User: A glutamate sits beside a patch of hydrophobic side chains on the target, a dinitrogenase iron-molybdenum cofactor biosynthesis protein from Methanobacterium. How does this nanobody meet it?

Target: MIICVPSMESTGLLSKISTHFGKTPYFTILDMENNEIKTLETKKIESRHAGGKKTPAEIIIEINPDVVLCANLGLKAVEMLKEHGIKIYVEASGTVENSLKAYLNNELKLADENTACSEGH

Starting nanobody: QVQLVESGGGLVQAGDSLRLSCAASGRININGAMGWFRQAPGKERERVASISILFKFTDYADSVKGRFTISRDNAKRTLYLQMNTLKPEDTAVYYCAAVDSRGNTYWGQGTQVTVSS

Here is the predicted structure of the unmutated complex.
Amino acid sequence: MIICVPSMESTGLLSKISTHFGKTPYFTILDMENNEIKTLETKKIESRHAGGKKTPAEIIIEINPDVVLCANLGLKAVEMLKEHGIKIYVEASGTVENSLKAYLNNELKLADENTACSEGH
Amino acid sequence: QVQLVESGGGLVQAGDSLRLSCAASGRININGAMGWFRQAPGKERERVASISILFKFTDYADSVKGRFTISRDNAKRTLYLQMNTLKPEDTAVYYCAAVDSRGNTYWGQGTQVTVSS
């Protein structure tokens, strides 16, 4: 199972999760089996200011993870990811490790149109 | 108020071994992931090794795999890095990092490791 976590740093499990999905500087990408981490890698997200062609949501679609763990996510991004069969869990907080723990303990919420961030709409 | 203190750095020759230690000062609950990071002059800080008891996960940068071993003594709240077969490319300031129960990350001040050929 491939898990993608928008992250503020490139420090792996110790990275703080991003609280602003659209401006996330990194994705932490984990391969998990039997509740254990097999691999971990970090992808740096290029700024859209001059050269970036893709939003963070579009980059996630190319990664094609099974699951995204994030603090929140706007309705448009939720719809895009769900159309590609990607599950989104929201209300993650703290570090990547804390978010994984919360996910495995069923403490995060599966995103749908009722749980998407309503700010800006 | 929370401080991580690294020790065990120094000047050694290529092929030598060093053991770095990292201890938490004060009474804090460090129960999350811990790791060693390094920064050489003019380069970005890079992950060397990390450990999570929660996920039974240890991870190493490819450049140190098979030579370095991370370990943690939870009773002493101490993190170790055993560095064997040191190379000049391992020359850097080495930093300890730890996560508390709230998900806050703490960094040490760093310890210099210099490997001469």

Model: The structures and binding effects here are all computed, not measured. Numbering is sequential along each chain, with no antibody scheme.

That glutamate, E97, hydrogen-bonds to the binder's S52 and the backbone of A33. F55 in CDR2 nestles among target M32, I37, E97, L100, K101 and L104, while CDR3 meets target L14 and T95. Each trial mutates the template, the best binder so far.

User: Tighter or looser binding after A98I?

Model: Neither, really, by prediction. A98 in CDR3 only grazes target L14, and isoleucine finds no lasting contact. Binder R47 and F55 gain contacts elsewhere, to no clear benefit. The template stays.

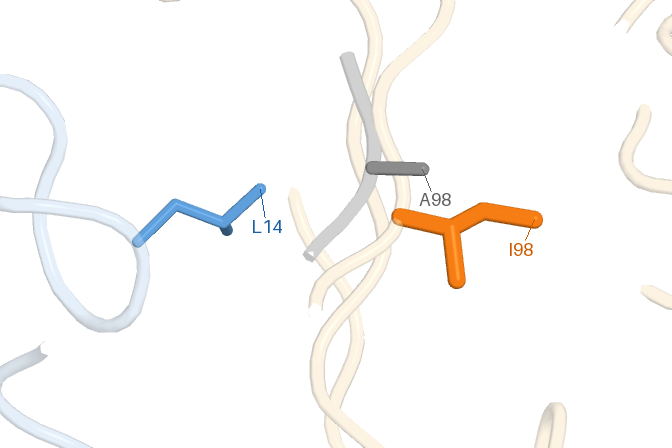
A98I near target L14, with the old side chain gray, the new one orange and target residues blue. Throughout, dashed lines are the polar contacts of just the one model drawn; the description keeps to bonds found in a majority of the models.

User: True or false: L54Y with F55T makes the nanobody a weaker binder.

Model: True, it is predicted to become weaker, and the pair is dropped. In CDR2, Y54 keeps the leucine's contact with target K101, adds L104 and hydrogen-bonds to N105. But T55 only skims the patch that phenylalanine filled, and binder A33 loses its hydrogen bond to E97. The lost aromatic packing is a plausible cause, though this trial cannot separate the mutations.

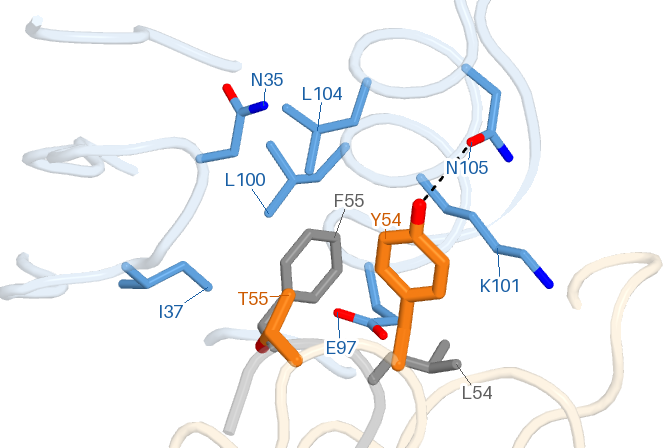
L54Y and F55T with target I37, E97, K101, L104 and N105.

User: Could T105V weaken the interaction?

Model: Unlikely; the model has it strengthening, and this becomes the template. The CDR3 threonine's hydrogen bond to the target's L14 backbone gives way to light contact with L14, K16 and T95. Backbone hydrogen bonds appear from binder F55 to target I37 and from binder S101 to target N98, so the gain may come from how the loops settle.

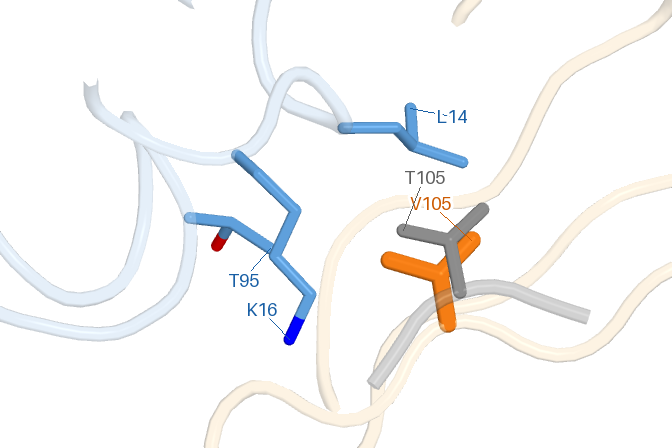
T105V beside target L14, K16 and T95.

User: Does V99T impair binding?

Model: No, it improves predicted binding and is carried forward. This CDR3 position keeps target L14 but lets go of T95. Binder A33 and K56 lose packing against target L13 and E36, and F55 loses its backbone bond. Threonine is a more polar residue of valine's size, but the contacts don't explain the gain.

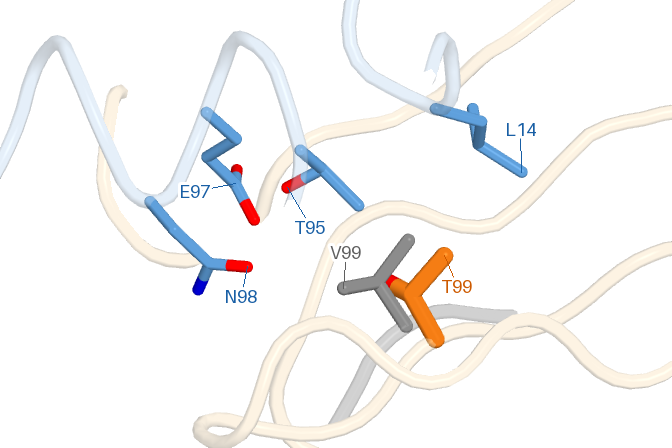
V99T with target L14, T95, E97 and N98.

User: If the L54A variant were made, would it lose grip?

Model: No, its modelled grip stays about the same. Leucine rests against target K101, whereas alanine only brushes K101 and E97, suggesting that this packing contributes little. The template keeps leucine.

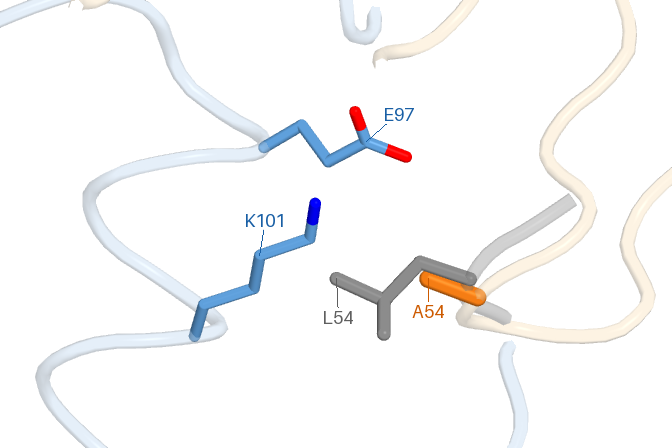
L54A near target E97 and K101.

User: Tighter or looser after K56R?

Model: Neither, in the prediction, so lysine stays. K56 in CDR2 has no stable partner in this template. Arginine forms a salt bridge with target E36, while binder F55 loses contact with M32, and the two changes may offset each other.

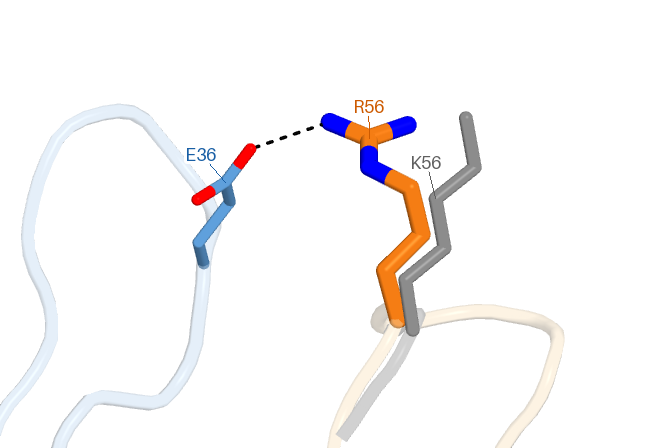
K56R beside target E36.

User: True or false: F57Y weakens binding.

Model: False; predicted binding barely shifts. Either ring at this CDR2 position lies against the target's strand residues I37, T39 and L40. Tyrosine adds a hydrogen bond to the L40 backbone, which may merely replace one with water. Phenylalanine remains.

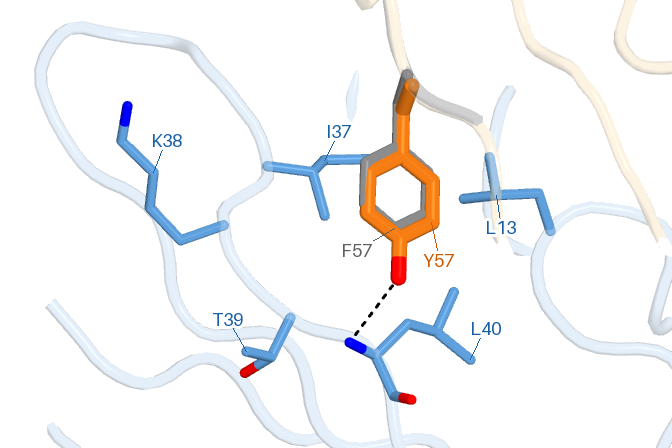
F57Y against target I37, T39 and L40.

User: Could N31D with S101D weaken the interaction?

Model: Unlikely; the pair is expected to strengthen it, and both join the template. Position 31 in CDR1 makes no steady contact either way, and D101 in CDR3 trades serine's backbone hydrogen bond to target N98 for a glancing touch. Binder A33 and K56 regain their packing on target L13 and E36, and F55 its backbone bond to I37. Added negative charge might suit the nearby target lysines, but neither mutation can be credited alone.

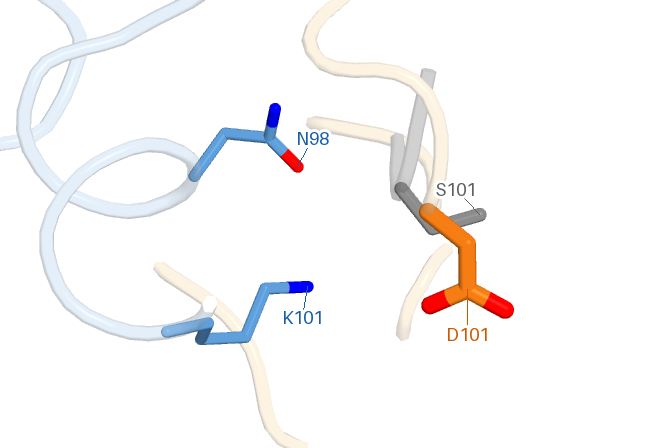
S101D near target N98 and K101.

User: Does S52L with V105I impair binding?

Model: Yes, predicted binding is severely impaired, and neither is kept. I105 extends valine's packing from target L14 to K16 and T95. L52 presses on target L13 and E97 but cannot supply serine's hydrogen bond, and binder F55 loses contact with E97. Crowding a carboxylate with a greasy group is a likely cost, although V105I may share the blame.

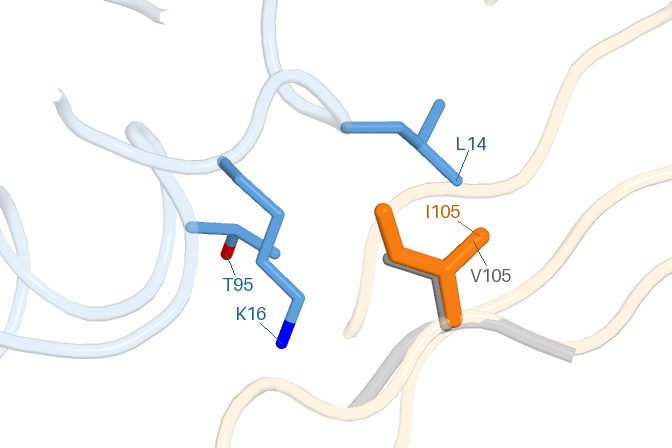
V105I with target L14, K16 and T95.

User: Would an R102S variant lose grip?

Model: No, its computed grip holds about level. The CDR3 arginine hardly reaches target N98, and serine just skims G94 and N98, so there seems little to lose. The template is unchanged.

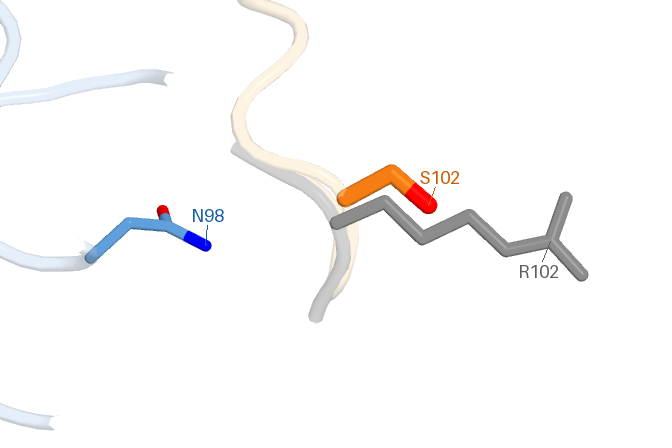
R102S near target N98.

User: Tighter or looser after G32H with F57L?

Model: Looser, the model predicts, so both are discarded. H32 in CDR1 hydrogen-bonds to target E97, which glycine only grazed. L57 keeps target I37 and picks up L13, but gives up T39 and L40. Poorer coverage of the strand could explain the loss, though the histidine's part is not isolated.

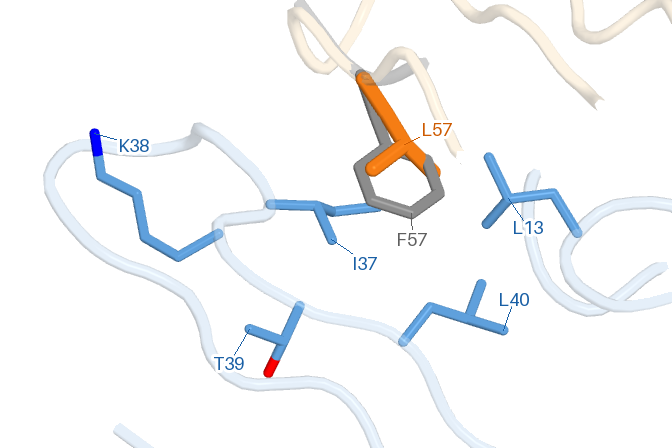
F57L with target L13, I37, T39 and L40.

User: True or false: K56R weakens binding on the current template.

Model: False; the prediction hardly moves. Lysine now packs against target E36 and forms a salt bridge with it, and arginine does the same. Either positive side chain appears to serve, and lysine stays.

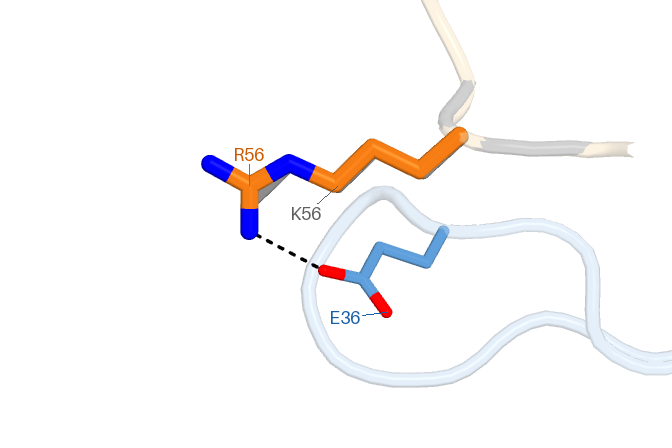
K56R and target E36.

User: Could F55T alone weaken the interaction?

Model: Yes, it likely weakens it, judging by the model. Threonine touches and hydrogen-bonds to target E97 but abandons M32, I37, L100, K101 and L104, along with the backbone bond to I37. A new salt bridge between binder E44 and target K44 does not compensate. The patch apparently needs a large hydrophobic side chain, so F55 stays.

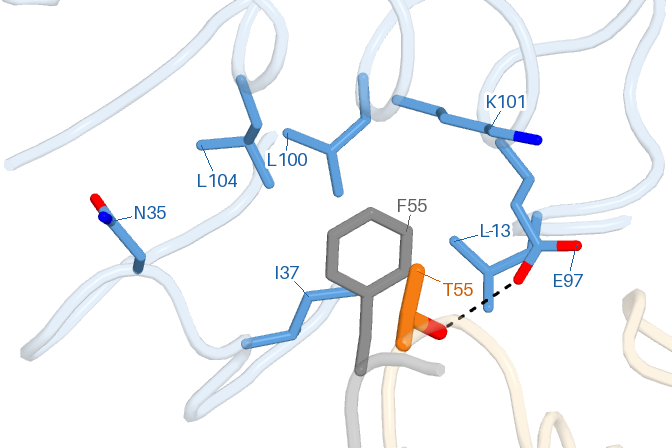
F55T among target I37, E97, L100, K101 and L104.

User: Does F57Y impair binding on this template?

Model: No; predicted binding is left intact. Tyrosine covers target I37, T39 and L40 as phenylalanine does, this time without a hydrogen bond. The hydroxyl seems dispensable and is not adopted.

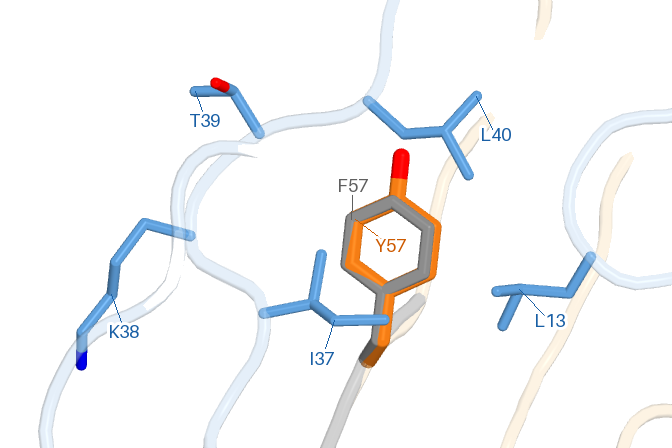
F57Y beside target I37, T39 and L40.

User: Would a variant with N29S and G32L lose grip?

Model: No, its expected grip is much the same. Both lie in CDR1, where position 29 has no steady target contact before or after. L32 leans on target E97 more than glycine did, while binder F55 loses target K101. Neither is carried forward.

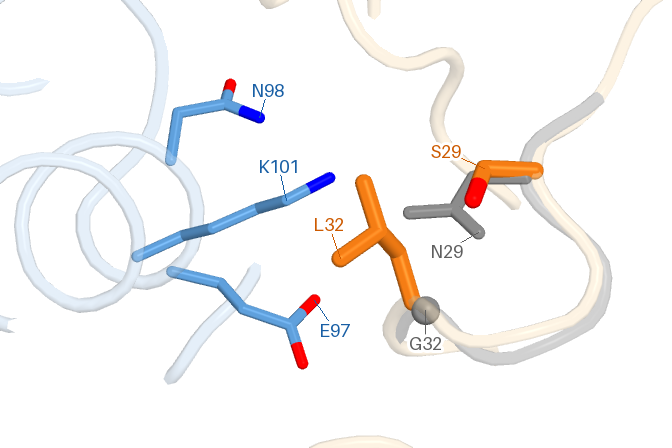
N29S and G32L near target E97, N98 and K101.

User: Tighter or looser after T99A?

Model: Neither, really, as modelled. Threonine rests on target L14, while alanine only brushes L14 and T95. With valine also having fared worse than threonine, nonpolar bulk seems unnecessary here. T99 stays.

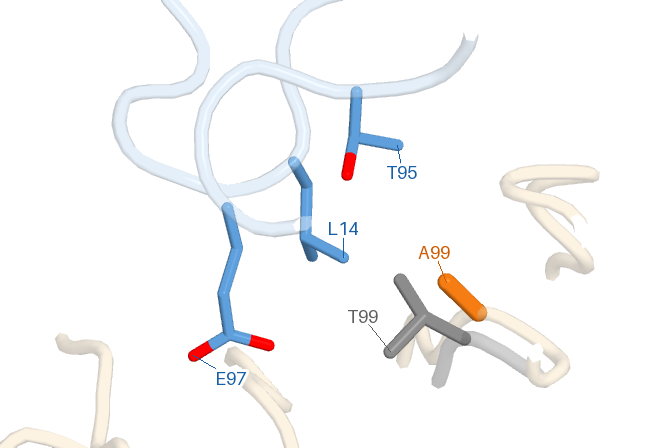
T99A with target L14, T95 and E97.

User: Which design comes out best overall?

Model: The one carrying N31D, V99T, S101D and T105V. It is predicted to bind far better than the start, with a confidently modelled interface.

Final nanobody: QVQLVESGGGLVQAGDSLRLSCAASGRINIDGAMGWFRQAPGKERERVASISILFKFTDYADSVKGRFTISRDNAKRTLYLQMNTLKPEDTAVYYCAATDDRGNVYWGQGTQVTVSS

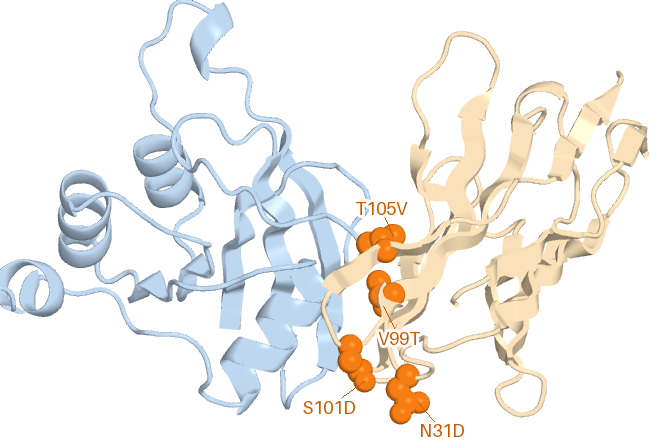
The final complex, with the target pale blue, the binder pale orange and side chains that differ from the start as orange spheres.

User: What does this target want from a binder?

Model: The predictions favor a large hydrophobic side chain like F55 in the patch formed by target M32, I37, L100, K101 and L104, and an aromatic ring at binder position 57 over target I37, T39 and L40. Target E97 appears to suit hydrogen-bond donors, here the small S52 and the A33 backbone. Near target L14, the predictions prefer valine to threonine at binder position 105, and threonine or alanine at 99. They also favor D31 and D101, tested only together.

Binder positions 54 and 102 tolerate smaller residues, and either lysine or arginine at 56 can pair with target E36. Avoid a small polar residue at 55 and, less certainly, leucine at 52 or 57, each tried only alongside another mutation. An extra hydrogen bond or salt bridge does not by itself ensure better predicted binding.